User: How can an antibody grip a helical surface where acidic side chains lie among hydrophobic patches? The target is UPF0122 protein GXX14_00660, from Eubacteriales.

Target: MENVLKISLLLDFYSQFMTERQYSILDMHYNNDYSLGEIAEYLNISRQGVYDNIKKGKALLNTLEEKLGLAKKYLEQKQKLENILEILNSLNVEKMDAADREKVKHVENEVKSLIDNL

Starting antibody Fv: VH: EVQLVQSGAEVKKPGSSVKVSCKASGYTFYIGSIHWVRQAPGQGLEWIGEIDPYFGVAKYNQKFKDRATLTVDKSTSTAYMELSSLRSEDTAVYYCARKKGRFFKGGFDVWGQGTLVTVSS VL: DIQMTQSPSSVSASVGDRVTITCKASQSISNLLAWYQQKPGKSPKLLIYKASNLQSGVPSRFSDSGSGTDFTLTISSLQPEDFATYFCQQGLYSPFTFGGGTKVEIK

Structure prediction before any mutation:
């Protein structure tokens, strides 16, 4: 489960570095939940052959992430921004004057904008 | 411009079949998957199935697996949905849509214009 | 299959109103939820896929919140062009099921 989502995340960052065949096999399995048996049947290769293709594709994705770290960076930045937003939402804005309430709303909107542009 | 353009409306009799086409343009056809969704008049959206455009491998909603057939023609970048043994309750607008991933790109970001299929005696 | 329960089924509202639509999944879907807008006679349009946030060209008055099983779409100040039917959809596991829809109509 988590491993399936991890590979889907890596595909979103790194799919352009894969061959059409590698990409399509991983997309079927990790993005659309095709079983190895289903893929093997249609590709007219053994289940082991499908597994070997997947293993090579995953190894490429993991190597790219090890060297570039794009998924890790995205997840860390998003978590930090969401934590900031949580703190902002915990403020008792009703006890602030109107000027300070507007400042808090402005900061909140800027944080939301940063999350939307990740 | 990324587009999915579907074939025109059809009127069918009960018991017959319909085949709807969905021609993709403006992007590399093997990227992502093509999904088929229908909507009966005044009703919600019902997923029929999906197909991988590179290999032509389809999966189906269990409700439709005995009557629906999804295919692709890579040379024309066109997906097809065929529904057999039509009944009046199959009257709906049929859509094709593209899904490019799961984590960031799991939404259906491009939809065809829809194909009205009317089943009446 | 993951069931998506959407409420309310309809809402009557005026221009300028704040509108809130909820969507519940029968199991956790993390933040893999889509919201679509559909106007009469048109195909659905993707507004938000929560993991990727607002789609290009979608007004900032649309926002969503939640994760896991409970999600909310908010239209902060309803505009005339926002009267439409809205659908949620889970993106975690095939079949990628839809909620039943919420019709937002003029009061």
């Amino acid at each position: 489960m988590e491993n399936v989502l991890k590979i889907s995340l890596l595909l979103d960052f790194y799919s352009q570095f894969m061959t059409e065949r590698q990409y399509s096999i991983l997309d079927m399995h990790y993005n659309n939940d095709y079983s190895l048996g289903e893929i093997a049947e249609y590709l007219n290769i053994s289940r082991q052959g499908v597994y070997d293709n997947i293993k090579k594709g995953k190894a490429l994705l993991n190597t790219l992430e090890e060297k570039l770290g794009l998924a890790k960076k995205y997840l860390e930045q998003k978590q930090k921004l969401e934590n900031i937003l949580e703190i902002l939402n915990s403020l008792n804005v009703e006890k602030m004057d109107a000027a300070d309430r507007e400042k808090v709303k402005h900061v909140e909107n800027e944080v939301k904008s940063l999350i939307d542009n990740l | 411009e990324v587009q999915l353009v579907q074939s025109g409306a059809e009127v069918k009799k009960p018991g017959s079949s319909v085949k709807v086409s969905c021609k993709a343009s403006g992007y590399t056809f093997y990227i992502g998957s093509i999904h088929w969704v229908r909507q009966a008049p005044g009703q919600g959206l019902e997923w029929i199935g999906e197909i991988d455009p590179y290999f032509g491998v389809a999966k189906y909603n269990q409700k439709f697996k005995d009557r629906a057939t999804l295919t692709v023609d890579k040379s024309t970048s066109t997906a097809y949905m065929e529904l057999s043994s039509l009944r009046s309750e199959d009257t709906a607008v049929y859509y094709c849509a593209r899904k490019k991933g799961r984590f960031f790109k799991g939404g259906f970001d491009v939809w065809g214009q829809g194909t009205l299929v009317t089943v009446s005696s | 299959d993951i069931q998506m329960t959407q409420s309310p089924s309809s809402v009557s509202a005026s221009v300028g109103d704040r509108v809130t639509i909820t969507c519940k999944a029968s199991q956790s879907i993390s933040n893999l939820l889509a919201w679509y807008q559909q106007k009469p006679g048109k195909s659905p349009k993707l507004l938000i896929y929560k993991a990727s946030n607002l789609q290009s060209g979608v007004p900032s008055r649309f926002s969503d919140s939640g994760s896991g099983t409970d999600f909310t779409l908010t239209i902060s100040s309803l505009q005339p062009e926002d009267f439409a039917t809205y659908f949620c959809q889970q993106g975690l596991y095939s079949p990628f099921t839809f909620g039943g829809g919420t019709k937002v109509e003029i009061k």

Reply: It needs to cover the nonpolar patches without burying charges unpartnered. Structures and outcomes here all come from computation, not measurement. Numbering runs sequentially along each chain.

User: What do heavy-chain G101R and F103Y do?

Reply: They are predicted to destabilize the complex greatly. In the parent, the best design so far, Gly101 grazes target Asp12 and Asn31, while Phe103 rests against target Ser8 and Leu9. The candidate has no reliable pose to explain the loss, and the parent stays.

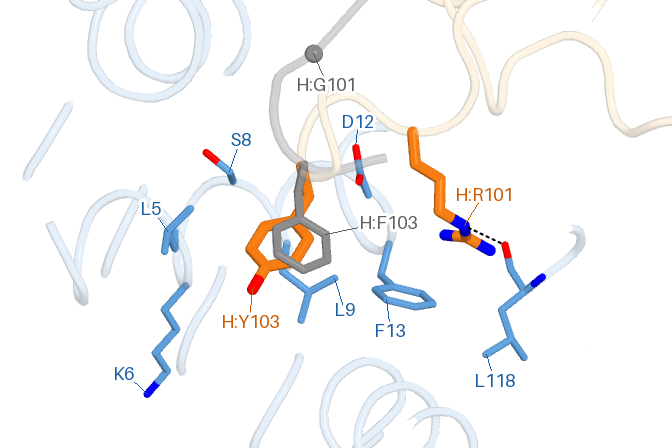
Heavy-chain G101R and F103Y near target Ser8, Leu9 and Asp12, with old side chains gray, new ones orange and target residues blue. Throughout, dashed lines are the polar contacts of just the one model drawn; the description keeps to bonds found in a majority of the models.

User: And heavy-chain D52N with F103Y?

Reply: The modelled interface improves, making this the parent. Asn52 keeps the contact with target Met28 but sheds a negative charge near target Asp27, plausibly relieving repulsion. Tyr103 extends the ring's packing to target Leu5. Either change could be responsible.

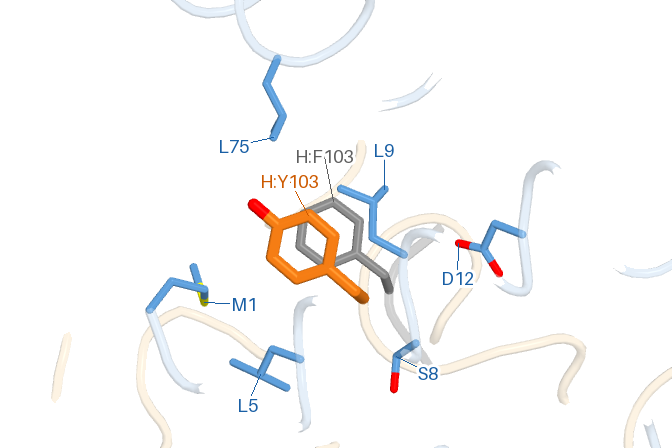
Heavy-chain F103Y beside target Leu5, Ser8 and Leu9.

User: What about heavy-chain S33N, Y54W and R102N?

Reply: Predicted affinity is far lower. In the parent, Ser33 hydrogen-bonds to target Asn32, Tyr54 lies against target Glu20, Arg21 and Ser24, and Arg102 bonds to the backbone of target Tyr30. The candidate cannot be placed reliably, so the cause is unclear.

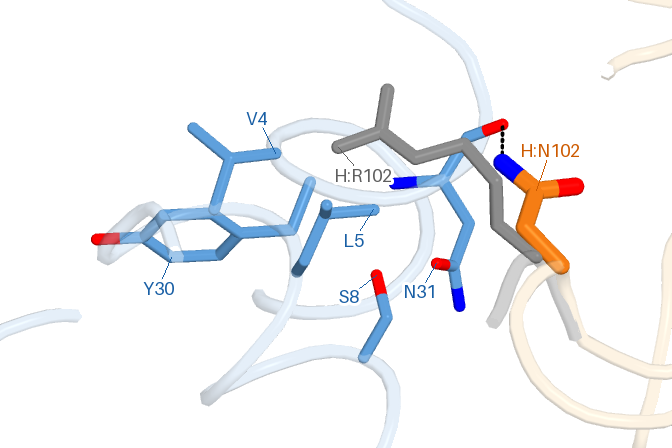
Heavy-chain R102N near target Tyr30 and Asn31.

User: How do heavy-chain G32Y and K99N fare with light-chain S94I?

Reply: This is a much poorer predicted binder, with no dependable pose. All three original residues make hydrogen bonds: Gly32 to target Tyr23, Lys99 to target Asn31 and Asn32, and Ser94 to target Asp33. The glycine and serine bond through their backbones, which bulkier side chains might displace.

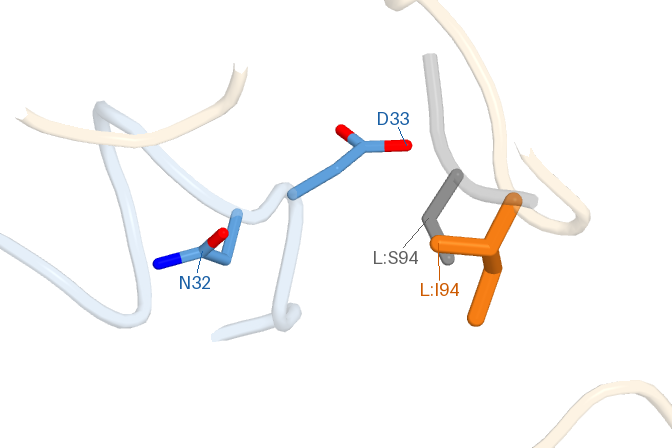
Light-chain S94I, overlaid on the parent's pose, near target Asn32 and Asp33.

User: Heavy-chain K59N with light-chain F96Y?

Reply: The modelled interface deteriorates sharply. Lys59 forms a salt bridge with target Glu38, bonds to the backbone of target Asp33 and leans on target Tyr34. The shorter, neutral asparagine bonds only to target Asn32, against which Tyr96 loses most of phenylalanine's packing. The pose also shifts.

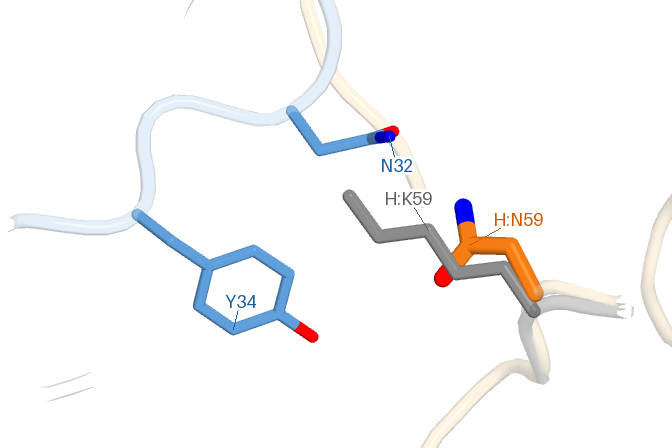
Heavy-chain K59N near target Asn32 and Tyr34, with the parent overlaid on the new pose.

User: What follows from heavy-chain Y54S and G101T?

Reply: Predicted affinity is lower. Ser54 hydrogen-bonds to target Glu20 and Ser24 but loses the ring's contact with target Arg21. Thr101 adds packing against target Asp12, while heavy-chain Lys105 loses it. The new contacts apparently do not repay those surrendered.

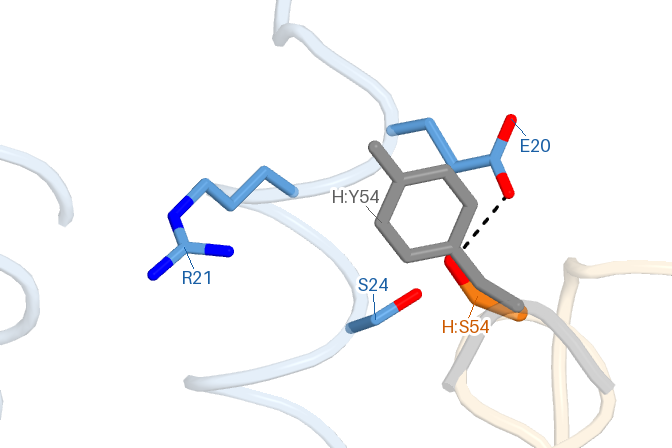
Heavy-chain Y54S beside target Glu20, Arg21 and Ser24.

User: And heavy-chain Y30N with S33G?

Reply: The pair is predicted to destabilize the complex severely. Tyr30 covers target Glu20 and Tyr23, whereas Asn30 bonds to the glutamate and leaves the tyrosine. Gly33 lacks the hydroxyl that bonds to target Asn32. Heavy-chain Gly32 also loses its bond to target Tyr23, suggesting a loosened loop.

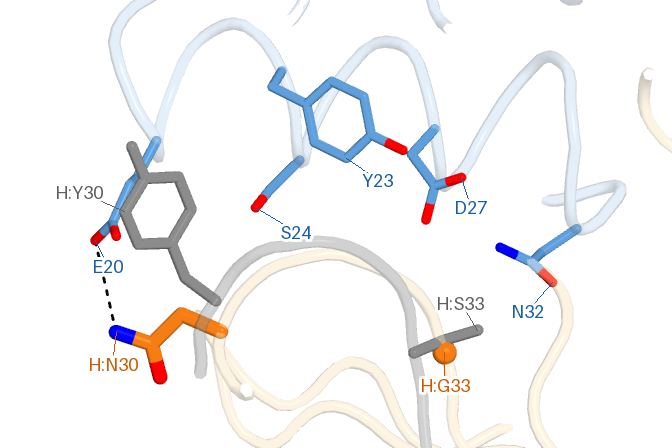
Heavy-chain Y30N and S33G near target Glu20, Tyr23 and Asn32.

User: What about heavy-chain Y54D and K100F?

Reply: The candidate is a poorer predicted binder. Asp54 bonds to target Ser24 but replaces a ring with a negative charge beside target Glu20, where repulsion is likely. Lys100 only brushes the target, and Phe100 finds no lasting contact.

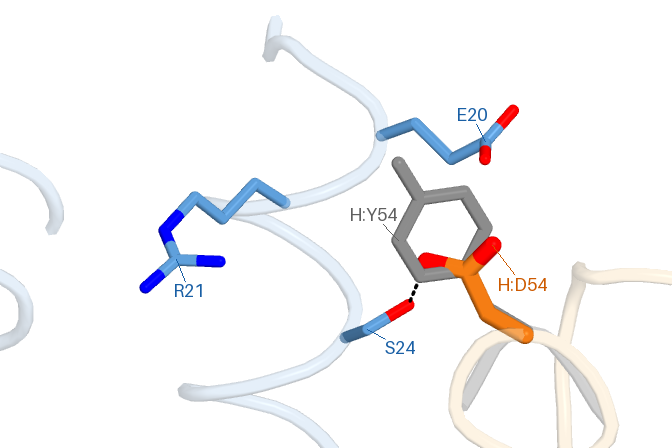
Heavy-chain Y54D beside target Glu20, Arg21 and Ser24.

User: Heavy-chain K99T with light-chain S52W and Y93A?

Reply: Predicted affinity falls steeply. Ser52 and Tyr93 scarcely reach the target, whereas Lys99 bonds to target Asn31 and Asn32. Threonine may be too short to do that, but without a trustworthy pose no change can be singled out.

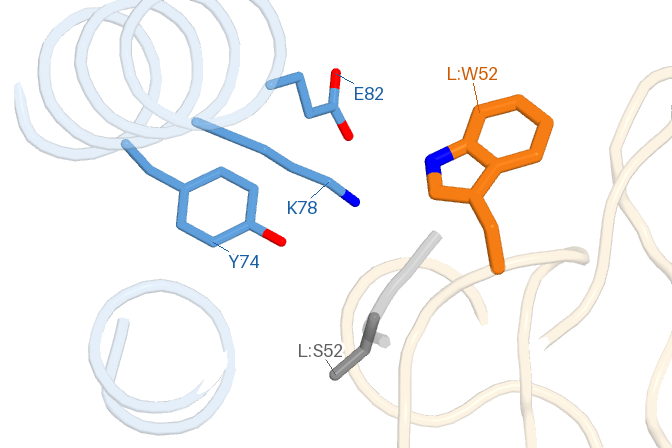
Light-chain S52W, overlaid on the parent's pose, near target Tyr74 and Lys78.

User: How about heavy-chain S33A and G101R with light-chain S30D and L32F?

Reply: These are predicted to stabilize the complex, and all four carry forward. In a shifted pose, Arg101 forms a salt bridge with target Asp12 and a hydrogen bond to target Tyr23, where glycine offers little. Ala33 gives up the bond to target Asn32, Phe32 loses leucine's contact with target Leu5, and Asp30 has no steady partner. Arginine is a tempting explanation, but it also appears in the much poorer first candidate, so any benefit seems to depend on context.

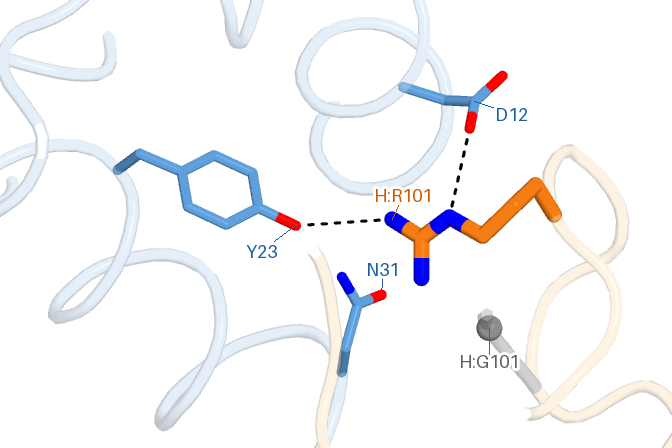
Heavy-chain G101R near target Asp12 and Tyr23, with the parent overlaid on the new pose.

User: What do heavy-chain K100N and light-chain L54D do?

Reply: The modelled interface deteriorates. In this parent, Lys100 forms a salt bridge with target Asp116, which Asn100 loses as the pose shifts. Light-chain Asp54, like the leucine, only skims that aspartate, but its negative charge may be unwelcome there.

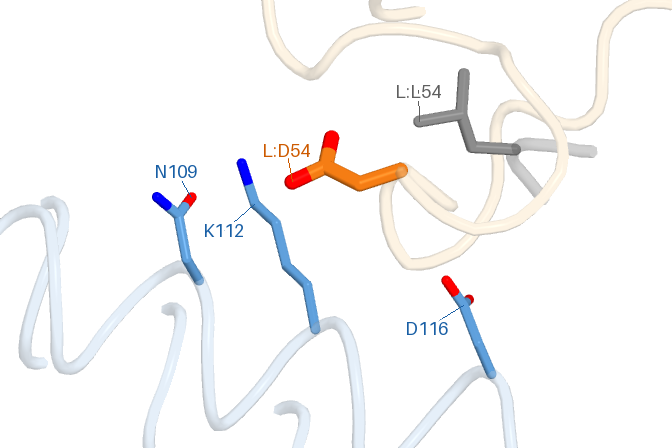
Light-chain L54D near target Lys112 and Asp116, with the parent overlaid on the new pose.

User: And heavy-chain K99I and F104I with light-chain F96W?

Reply: Predicted affinity is higher, and this becomes the parent. Beforehand, Phe104 sits on target Met1, Val4 and Leu5. With the pose shifted, Ile104 nestles among target Leu9, Asp12, Phe13 and Tyr74, its backbone bonding to that aspartate, although heavy-chain Arg101 loses its salt bridge. Positions 99 and 96 make no steady target contact before or after. Phenylalanine occupies the same patch in the starting design, so seating the loop may matter more than isoleucine itself.

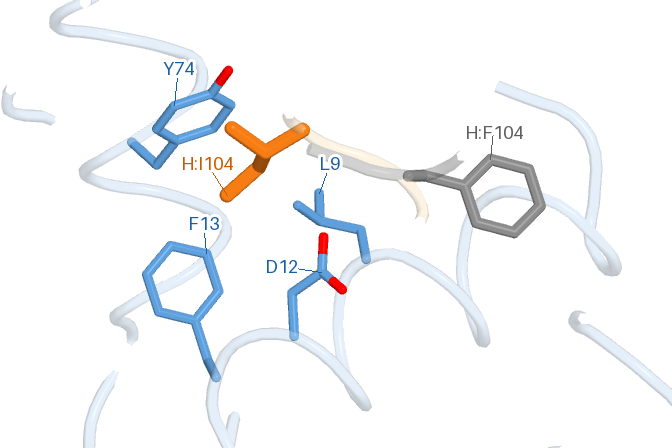
Heavy-chain F104I near target Leu9, Asp12, Phe13 and Tyr74, with the parent overlaid on the new pose.

User: What about heavy-chain Y30S, A33L and F55T with light-chain S56Y?

Reply: That makes a far poorer predicted binder. Phe55 covers target Ser24, Ile25, Met28 and Leu43, a largely hydrophobic patch, whereas Thr55 meets only target Tyr23. Ser30 loses the tyrosine's packing, and Leu33 gains no stable contact. Tyr56 reaches target Ser113 but drops serine's side-chain bond to target Asp116. Removing two interface rings probably contributes.

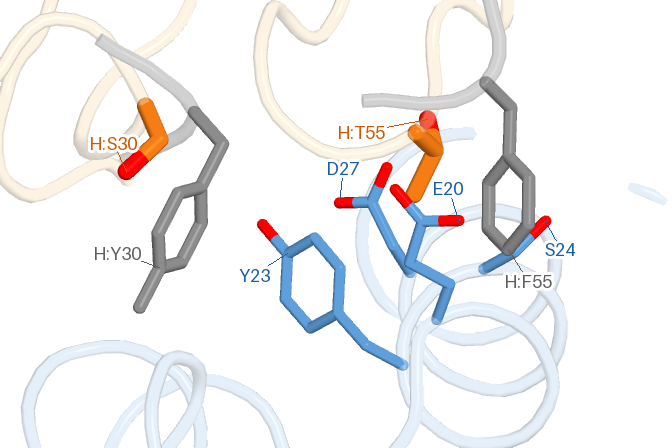
Heavy-chain F55T and Y30S near target Glu20, Tyr23 and Ser24, with the parent overlaid on the new pose.

User: Heavy-chain Y54R with light-chain L54M and W96M?

Reply: The modelled interface deteriorates greatly. Arg54 leaves the tyrosine's site on target Glu20, Arg21 and Ser24 for target Gln16. In the shifted pose, heavy-chain Tyr30 and Ile31 lose their hold on target Tyr23. Both light-chain positions have little or no target contact either way.

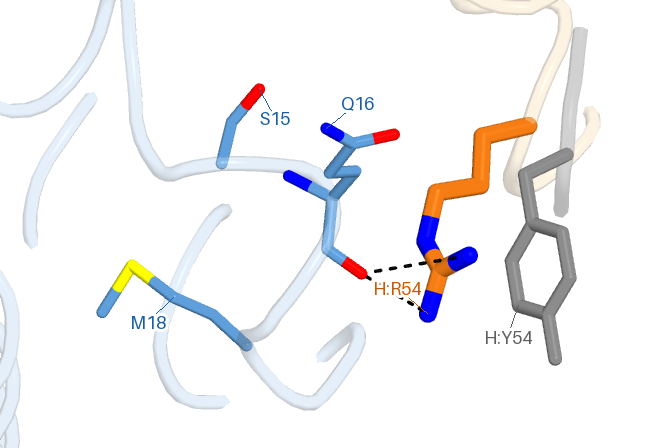
Heavy-chain Y54R near target Ser15, Gln16 and Met18, with the parent overlaid on the new pose.

User: Which design comes out best, and what does this target want?

Reply: The best carries heavy-chain S33A, D52N, K99I, G101R, F103Y and F104I with light-chain S30D, L32F and F96W. It is a far better predicted binder than the start, with a confidently modelled interface.

Final design: VH: EVQLVQSGAEVKKPGSSVKVSCKASGYTFYIGAIHWVRQAPGQGLEWIGEINPYFGVAKYNQKFKDRATLTVDKSTSTAYMELSSLRSEDTAVYYCARIKRRYIKGGFDVWGQGTLVTVSS VL: DIQMTQSPSSVSASVGDRVTITCKASQSIDNFLAWYQQKPGKSPKLLIYKASNLQSGVPSRFSDSGSGTDFTLTISSLQPEDFATYFCQQGLYSPWTFGGGTKVEIK

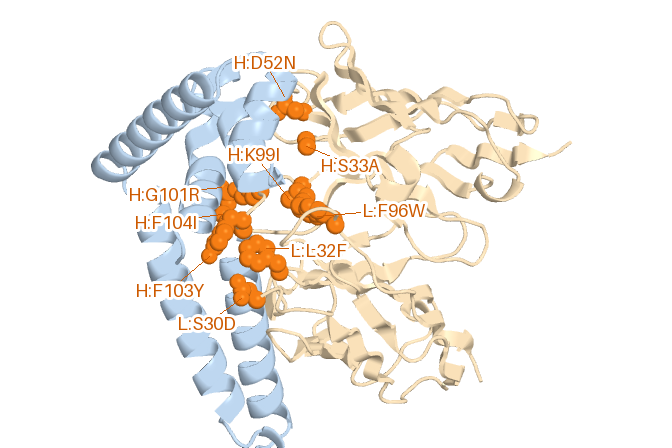
The whole final complex, with the target pale blue, the binder pale orange and side chains that differ from the start as orange spheres.

Because every candidate combines changes, preferences at single positions are inferences. The predictions favor aromatic rings at heavy-chain 30, 54 and 55, covering the target helix from Glu20 to Met28, and a neutral residue at heavy-chain 52. They favor heavy-chain Tyr103 and a hydrophobic residue at 104 around target Leu9, with that loop's backbone bonding to target Asp12 and heavy-chain Arg101 alongside.

Polar partners complete the modelled interface: heavy-chain Glu50 and Lys59 and light-chain Ser94 hold the target's Asn32 to Tyr34 stretch, while heavy-chain Lys105 and light-chain Tyr49 and Ser56 meet target Asp116. The predictions favor keeping alanine or serine at heavy-chain 33 and the long lysine at 59. They disfavor placing acidic side chains near target Glu20, Asp27 or Asp116, and trading well-packed rings for small polar groups, even when a hydrogen bond is gained.